# Designing a Minibinder for RecU

The target was the Holliday junction resolvase RecU.

Target sequence: MEVIVMDDSLLGKKAEAKIKEWLDRPQDGYCFDRIPDQMTGFYGSKNICDFTLYIYPNKYYIESKATWQDRFDFSMLTEKQHTGLTEKSKIYGVYGVVIVLFATYKRAIVIDIREINRLIQSGRKSINIKTMDKIGLQYHEIETIPSRKELLDYTGGFQL

Starting binder sequence: GLREFAENFLLSLGERVDFDDEEIDLIDEFFSTRDPAEQVRILRELIEALKRRHGGLVDPYERAFERLVQ

Modelled complex:
């Protein structure tokens, strides 16, 4: 157990690793990069997101979030993440997205930052996995299949 | 602390089993409360629910939990 070492969310780190595993699959027309963590303090500024992905002709800026709860609160996005993804999404062919792992359900969904902004403007503060289809949430689901032969599913989750 | 124990426990066990609706609700409740006494009560109830479905697979985690809450 890593109990002794961790002050930070273990789930968040696990989710980031899983998303990397799902998406870091080299092939033609496909470029996946993890944005390195910046040192806090001397050079410290938080990144706008965890990863970038290019699938011709589109570019994705990807933030990963995870929760043990039924809801994803939009407050889990820092101001830098929220505004950064929004600004990137204004460019034609460029998408800012959030991947949310609902850990107890073992489900991961991809949500465009513009859809999150629409929900915020309508007065919502969160997405609840039990009701998200009832409110008409626009999202894609990533299959969490570990098999390498089934990697075709990973790019399907990004067809927004 | 108790929250970190629960995360490690659920990550480890979750790789081997799926959670049912009762267990999911208990997990949601555990992470929604800030009261340490309620956290202990909920986690104990969750461990009992998991034992009913998975038996001895849960025993090492139950023993670790009991040591933590002594």
């Amino acid at each position: 157990m890593e109990v002794i070492v961790m002050d930070d969310s273990l789930l968040g780190k696990k989710a980031e690793a899983k998303i990397k595993e799902w998406l870091d699959r080299p092939q033609d027309g496909y470029c996946f990069d993890r944005i390195p963590d910046q040192m806090t303090g001397f050079y410290g500024s938080k990144n706008i997101c965890d990863f970038t992905l290019y699938i011709y002709p589109n570019k994705y800026y990807i933030e990963s979030k995870a929760t043990w709860q039924d809801r994803f609160d939009f407050s889990m996005l820092t101001e830098k993440q929220h505004t950064g993804l929004t600004e990137k999404s204004k460019i034609y062919g460029v998408y800012g997205v959030v991947i949310v792992l609902f850990a107890t359900y073992k489900r991961a969904i991809v949500i465009d930052i513009r859809e999150i902004n629409r929900l915020i403007q309508s007065g919502r503060k969160s997405i609840n996995i039990k009701t998200m289809d009832k409110i008409g949430l626009q999202y894609h689901e990533i299959e969490t299949i570990p098999s390498r032969k089934e990697l075709l599913d990973y790019t399907g989750g990004f067809q927004l | 602390g108790l929250r970190e124990f629960a995360e490690n426990f659920l990550l480890s066990l979750g790789e081997r089993v799926d959670f049912d609706d009762e267990e999911i609700d208990l997990i949601d409740e555990f992470f929604s409360t800030r009261d340490p006494a309620e956290q202990v009560r909920i986690l104990r109830e969750l461990i009992e629910a998991l034992k009913r479905r998975h038996g001895g697979l849960v025993d090492p985690y139950e023993r670790a939990f009991e040591r933590l809450v002594q």

All structures and binding effects described here were predicted by computation, and none was measured in a laboratory.

## 1. E7S and A64E

In the starting binder, Glu7 of helix 1 lay against target Leu10 and Trp68 and hydrogen-bonded to the latter, while Ala64 of helix 4 had no steady target contact. The variant E7S/A64E was favored by the calculation and became the parent sequence.

Ser7 kept the hydrogen bond without the packing, Glu64 found no steady partner, and binder Asp28 stopped packing against target Gln69. These contacts do not explain the gain.

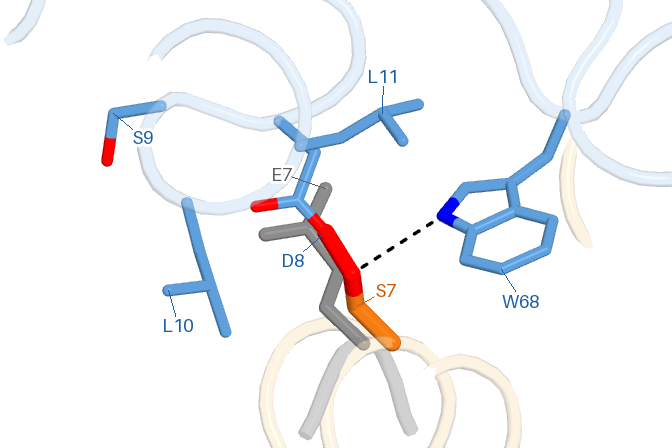
E7S near target Leu10, Leu11 and Trp68, with the old side chain in gray, the new one in orange and target residues in blue. Here and below, any dashes link polar atoms that lie close in one sampled model; some don't hold up in repeat predictions, and the text doesn't count them.

## 2. I27K and D28E

These mutations altered binder helix 2, where Ile27 rested on target Trp68 and Asp28 hydrogen-bonded to the backbone of target Asp70, touching that residue despite their like charges. Predicted affinity fell sharply.

No reliable complex emerged. Lysine probably put a charge where the tryptophan needed a nonpolar neighbor, while glutamate preserved the repulsion, but the two effects could not be separated.

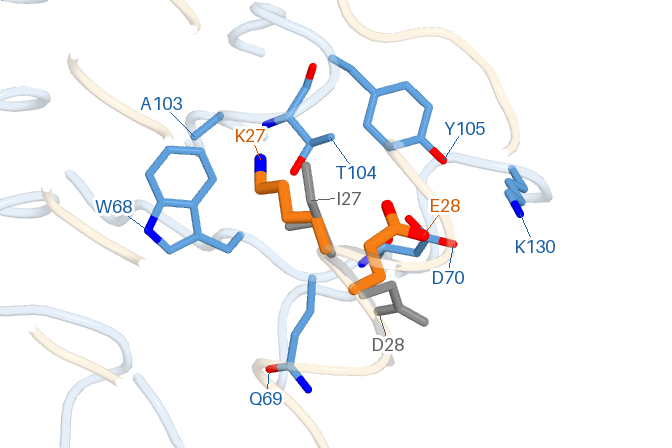
I27K and D28E superimposed on the parent's pose, near target Trp68, Asp70 and Thr104.

## 3. D28P and F31Y

Proline replaced Asp28, the binder's link to the target Asp70 backbone, and tyrosine replaced Phe31, which lay against target Trp68. The variant was inferior by the score.

Tyr31 still met Trp68, but Pro28 packed against target Gln69 and Thr104 without the hydrogen bond. Binder Asp25 also lost its salt bridge to target Lys130. These losses, with proline's tendency to distort helices, may have outweighed the new packing.

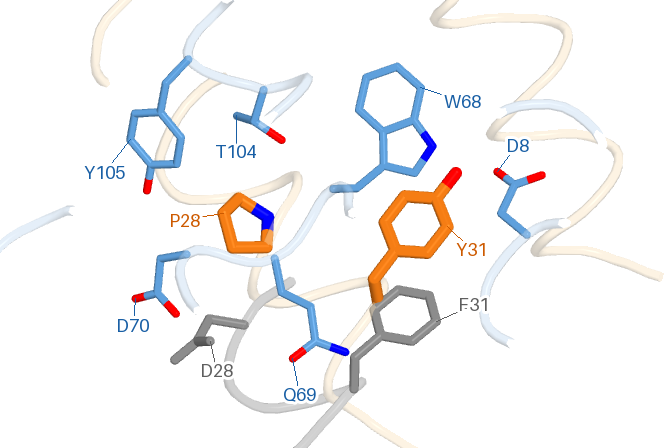
D28P and F31Y beside target Trp68, Gln69, Asp70 and Thr104.

## 4. I27T and D28E

Binder Ile27, packed against target Trp68, became threonine, and Asp28, beside target Asp70, again became glutamate. By the model, this variant was far less likely to bind.

Its placement was uncertain. The smaller, more polar threonine may have covered Trp68 poorly, although D28E, shared with variant 2, could account for both results.

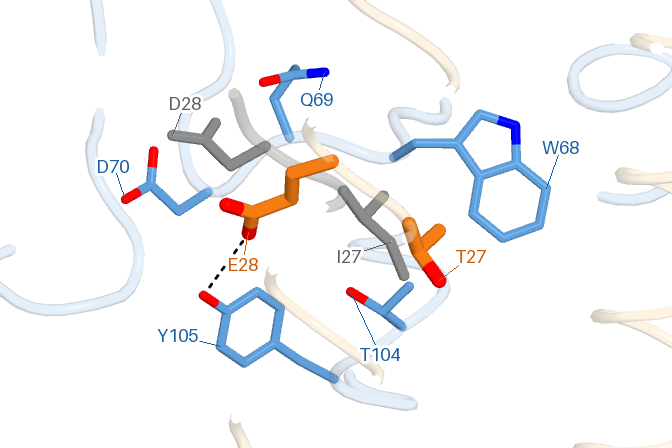
I27T and D28E with target Trp68, Gln69 and Asp70.

## 5. L10V and E15D

Two side chains in binder helix 1 were shortened: Leu10, which touched target Trp68, and Glu15, which formed a salt bridge with target Lys14. The pair was predicted to be strongly deleterious.

The model settled on no dependable binding mode. Both mutations preserved chemical class, so lost reach or the lower helix propensity of valine and aspartate may have been responsible.

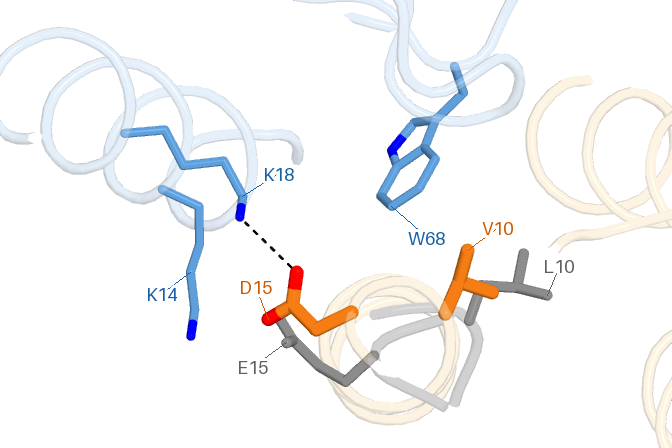
L10V and E15D with target Lys14, Lys18 and Trp68.

## 6. L10Y and D28H

Aromatic rings replaced binder Leu10, a neighbor of target Trp68, and Asp28, which bonded to the target Asp70 backbone. The calculation strongly disfavored the variant.

New contacts could not be assigned with confidence. Tyrosine may have crowded the tryptophan, or histidine may have lacked the geometry for the backbone hydrogen bond.

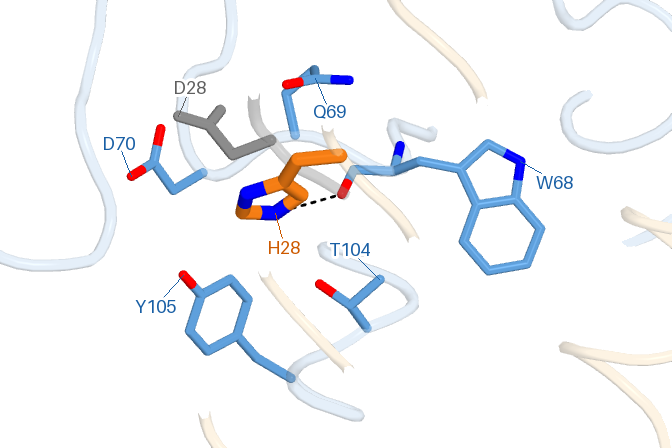
D28H near target Trp68, Gln69 and Asp70.

## 7. L10Q and S32L

L10Q made a binder contact with target Trp68 polar, while S32L removed the helix 2 hydroxyl that hydrogen-bonded to target Gln69. Predicted affinity dropped steeply.

No convincing pose was found. Each mutation plausibly mismatched its partner, since glutamine offers a ring less hydrophobic surface and a leucine side chain cannot form hydrogen bonds.

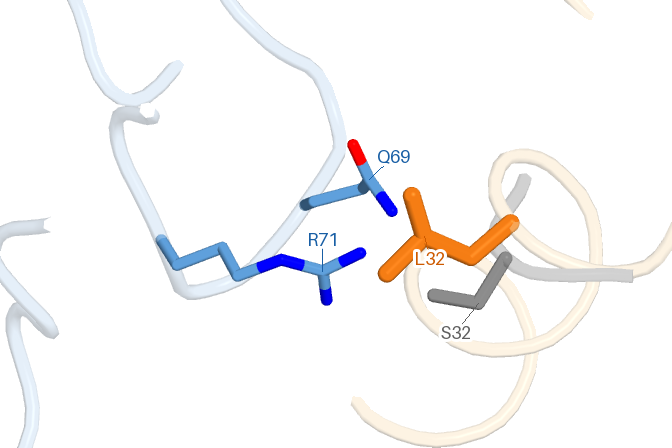
S32L overlaid on the parent's pose, beside target Gln69 and Arg71.

## 8. I27R and S32H

Binder Ile27, against target Trp68, became arginine, and Ser32, bonded to target Gln69, became histidine. The result was markedly inferior by the score.

The binder could not be placed reliably. As in variants 2 and 4, a nonpolar contact with Trp68 had been exchanged for a more polar one, though the bulk of histidine may also have mattered.

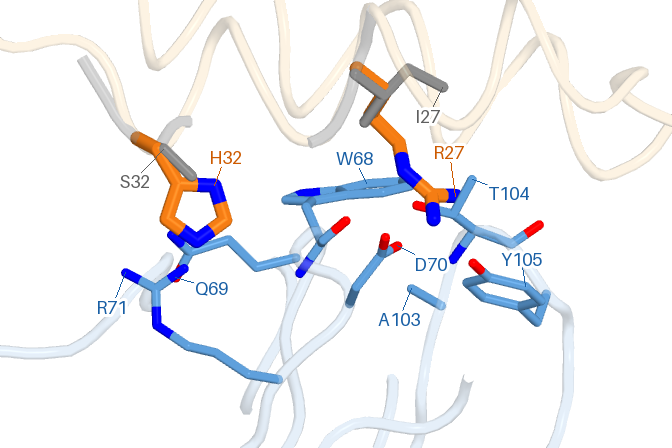
I27R and S32H laid onto the parent's pose, near target Trp68, Gln69 and Arg71.

## 9. S7G and I24L

S7G removed the binder hydroxyl bonded to target Trp68, and I24L reshaped a helix 2 side chain resting on target Thr104 and Tyr105. The model judged binding much less likely.

The binder adopted a different pose, in which Gly7 only grazed Trp68 and Leu24 met target Arg148 through packing and a backbone hydrogen bond. Losing the serine's hydrogen bond may have helped release the original arrangement.

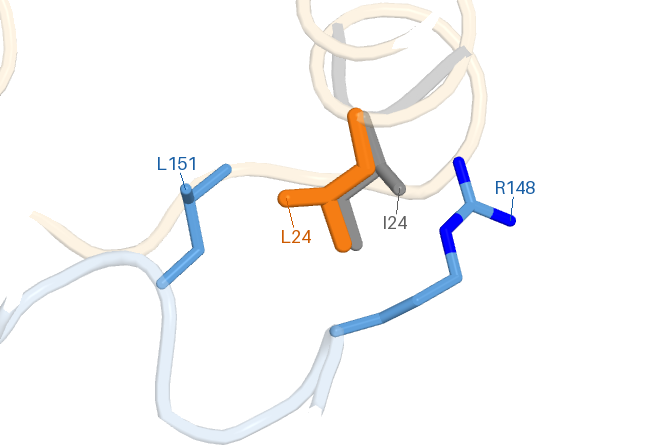
I24L near target Arg148 and Leu151, with the parent binder laid onto the variant's pose.

## 10. E4R, I24R and S32G

Arginines replaced binder Glu4, which had no steady contact, and Ile24, which touched target Thr104 and Tyr105. Glycine replaced Ser32, the partner of target Gln69. Together, the mutations were predicted to be highly deleterious.

No trustworthy complex was available to explain this. Glycine cannot make the side-chain hydrogen bond and tends to loosen helices, but either arginine could have contributed.

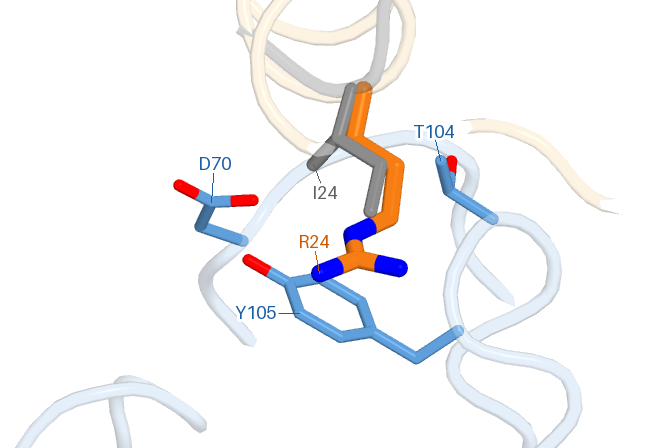
I24R superimposed on the parent's pose, with target Asp70, Thr104 and Tyr105.

## 11. I24R and D28N

I24R, facing target Thr104 and Tyr105, was now paired with D28N, which neutralized the binder acid beside target Asp70. Predicted affinity rose, and this variant became the parent sequence.

Arg24 retained both packing contacts, and Asn28 still touched Asp70 and bonded to its backbone. The amide probably preserved aspartate's fit while relieving repulsion, and arginine's charge may also have suited this acidic neighborhood.

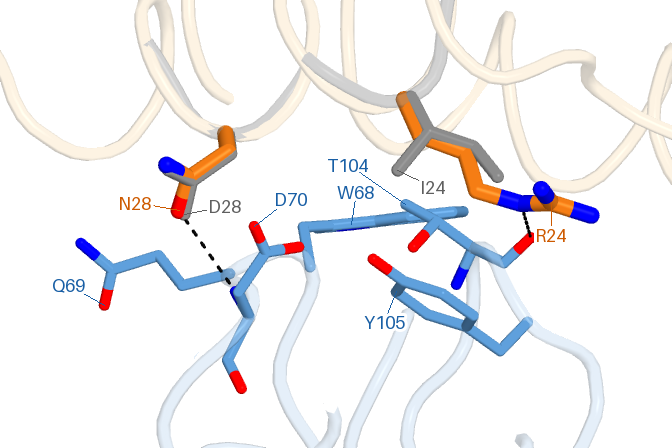
I24R and D28N beside target Asp70, Thr104 and Tyr105.

## 12. S7N and S32G

Two binder serines were mutated: Ser7, hydrogen-bonded to target Trp68, and Ser32, hydrogen-bonded to target Gln69. The variant was disfavored by the calculation.

Asn7 kept the Trp68 bond and added one to target Asp8, whereas Gly32 barely reached Gln69. Binder Phe31 gained packing against Gln69, but the added contacts apparently did not offset the loss of the Ser32 hydroxyl.

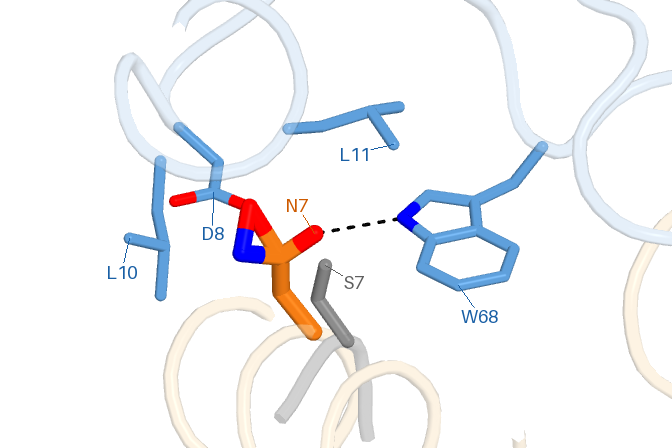
S7N with target Asp8, Leu10 and Trp68.

## 13. E4R and S32G

Binder Glu4, which only brushed target Leu10, became arginine, and Ser32, bonded to target Gln69, again became glycine. Predicted affinity fell.

Arg4 merely skimmed target Met6, Ser9 and Leu10. The Gln69 hydrogen bond disappeared as in variant 12, suggesting a common cause. This sequence differed from variant 10 only by having Asn28, yet it had a defined pose, which supported a benefit from D28N.

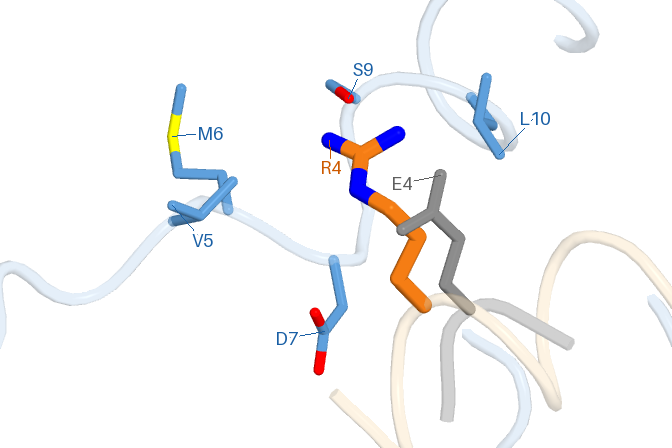
E4R near target Met6, Ser9 and Leu10.

## 14. S7D, D18N and R24K

In the parent sequence, Ser7 bonded to target Trp68, loop residue Asp18 formed a salt bridge with target Lys106, and Arg24 lay on target Thr104 and Tyr105. The variant mutating all three was superior by the score and became the parent sequence.

Asp7 kept the Trp68 bond and added hydrogen bonds to the backbone of target Leu10 and Leu11. Asn18 hydrogen-bonded to Lys106, and Lys24 preserved the packing. A carboxylate suits the exposed backbone NH groups at the start of a helix, making Asp7 a plausible source of the gain, though it was not tested alone.

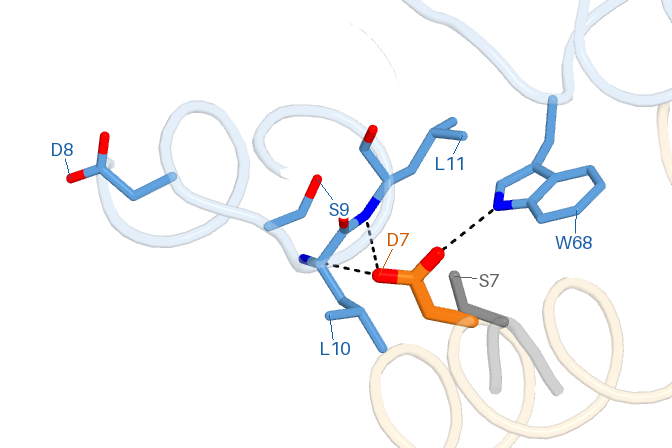
S7D beside target Leu10, Leu11 and Trp68.

## 15. D7E and L10A

D7E lengthened the binder acid that linked target Trp68 with the backbone of target Leu10 and Leu11. L10A trimmed the binder's own Leu10, which touched Trp68. The calculation heavily disfavored the pair.

Glu7 made none of those hydrogen bonds and approached the like charge of target Asp8. Ala10 still touched Trp68, but binder Leu11 lost contact with target Leu11. The extra methylene probably misplaced the carboxylate, while alanine offered less nonpolar surface.

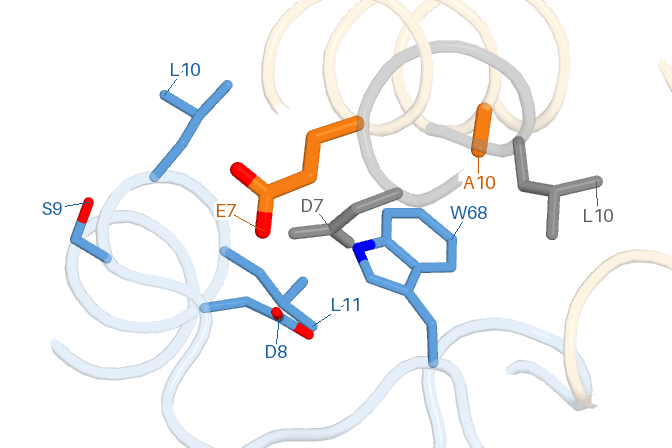
D7E and L10A with target Asp8, Leu10, Leu11 and Trp68.

## 16. N8A and N28W

Alanine replaced binder Asn8, which touched target Leu10 from helix 1, and tryptophan replaced Asn28, which bonded to the target Asp70 backbone. Binding became far less likely, by the model.

No well-defined complex resulted. Tryptophan was probably too large for a site suited to aspartate and asparagine, although a cost from N8A could not be excluded.

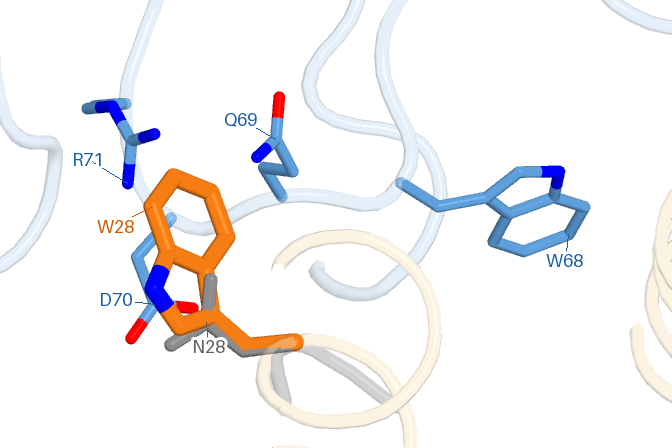
N28W overlaid on the parent's pose, near target Gln69, Asp70 and Arg71.

## 17. G14E and I27S

Binder Gly14 in helix 1, which made a backbone hydrogen bond to target Lys106, became glutamate. Ile27, now against both target Trp68 and Thr104, became serine. The variant was greatly inferior by the score.

Its pose was unreliable, as with every polar replacement of Ile27. Serine presumably gave up hydrophobic packing, and a side chain at position 14 may have crowded the interface.

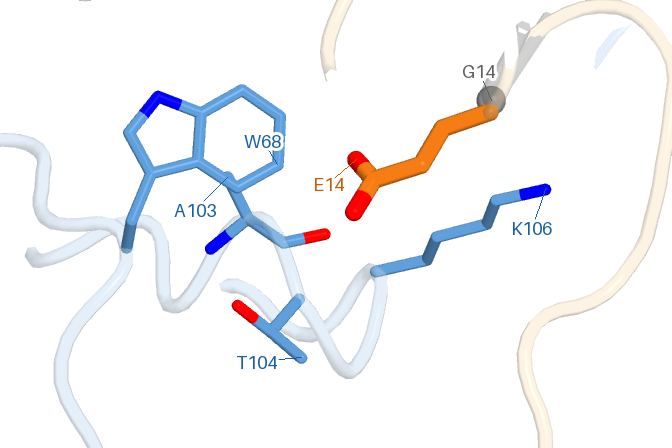
G14E laid onto the parent's pose, with target Trp68, Thr104 and Lys106.

## 18. F19L and D25E

F19L altered a binder loop residue resting on target Thr104. D25E lengthened a helix 2 acid that paired with target Lys130 near target Asp70. The combination was predicted to be deleterious.

Both new residues kept these contacts, but binder Asn18 lost its hydrogen bond to target Lys106. The smaller leucine may have shifted the loop.

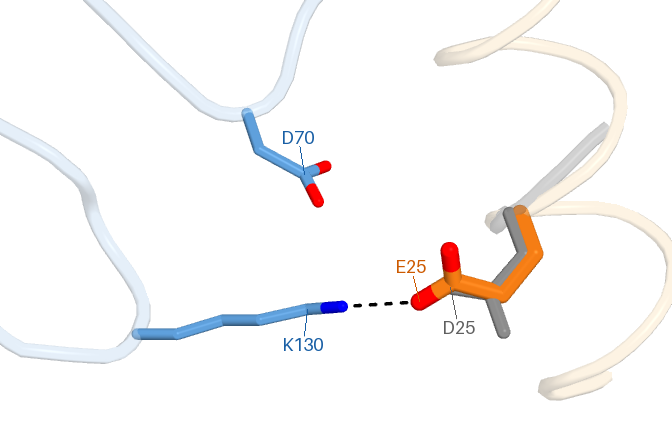
D25E with target Asp70 and Lys130.

## 19. R3V and F19Y

Binder Arg3, which touched target Met6 from helix 1, became valine, and Phe19, on target Thr104, became tyrosine. The mutations were predicted to be roughly neutral, and the parent sequence was retained.

Val3 had no steady contact, and Tyr19 only grazed target Trp68 and Thr104, suggesting that the original contacts contributed little.

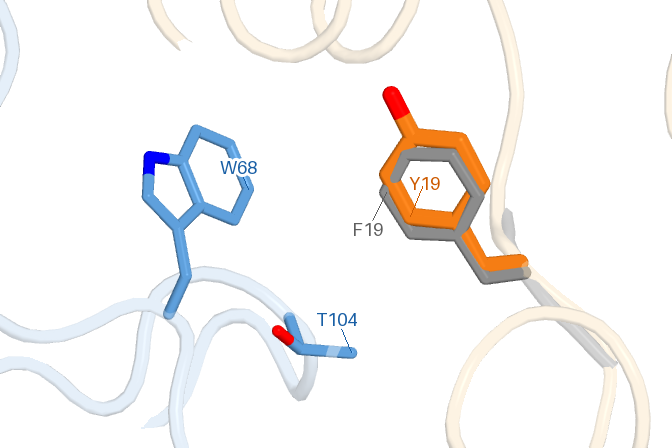
F19Y near target Trp68 and Thr104.

## The final design

Variant 14 was the best overall and far superior to the starting binder by the score. It carried E7D, D18N, I24K, D28N and A64E, and its interface was predicted with confidence.

Final binder sequence: GLREFADNFLLSLGERVNFDDEEKDLINEFFSTRDPAEQVRILRELIEALKRRHGGLVDPYEREFERLVQ

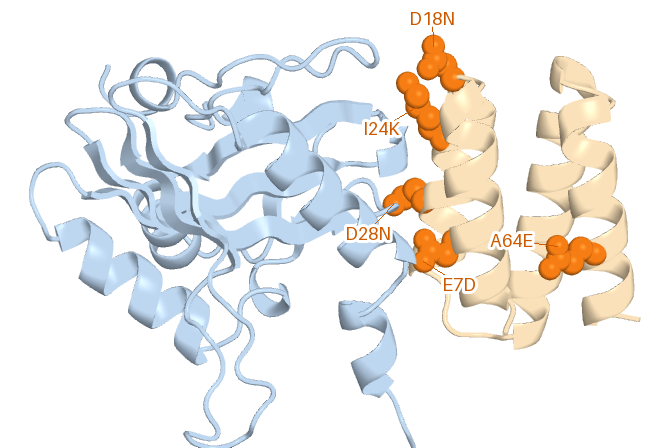
The final complex, with the target in pale blue, the binder in pale orange and side chains that differ from the start as orange spheres.

## What RecU wants from a binder

The predictions favored a nonpolar surround for target Trp68, built from binder Leu10, Leu11, Ile27 and Phe31. Every variant that changed Leu10 or Ile27 was strongly disfavored, although each carried a second mutation. Binder Leu11 was never varied.

Around this core, the model preferred short polar side chains. These were aspartate at position 7 for target Trp68 and the backbone of target Leu10 and Leu11, asparagine at 28 for the target Asp70 backbone, and serine at 32 for target Gln69. Position 24 packed against target Thr104 and Tyr105 as isoleucine, arginine or lysine. Binder Gly14, Val17 and Asn18 hydrogen-bonded to target Lys106, and binder Asp25 paired with target Lys130.

Because mutations were always combined, the cautions remain inferences. The predictions weighed against polar residues at binder position 27, replacing leucine at 10, glutamate at 7 or 28, proline or aromatic rings at 28, and glycine at 7 or 32.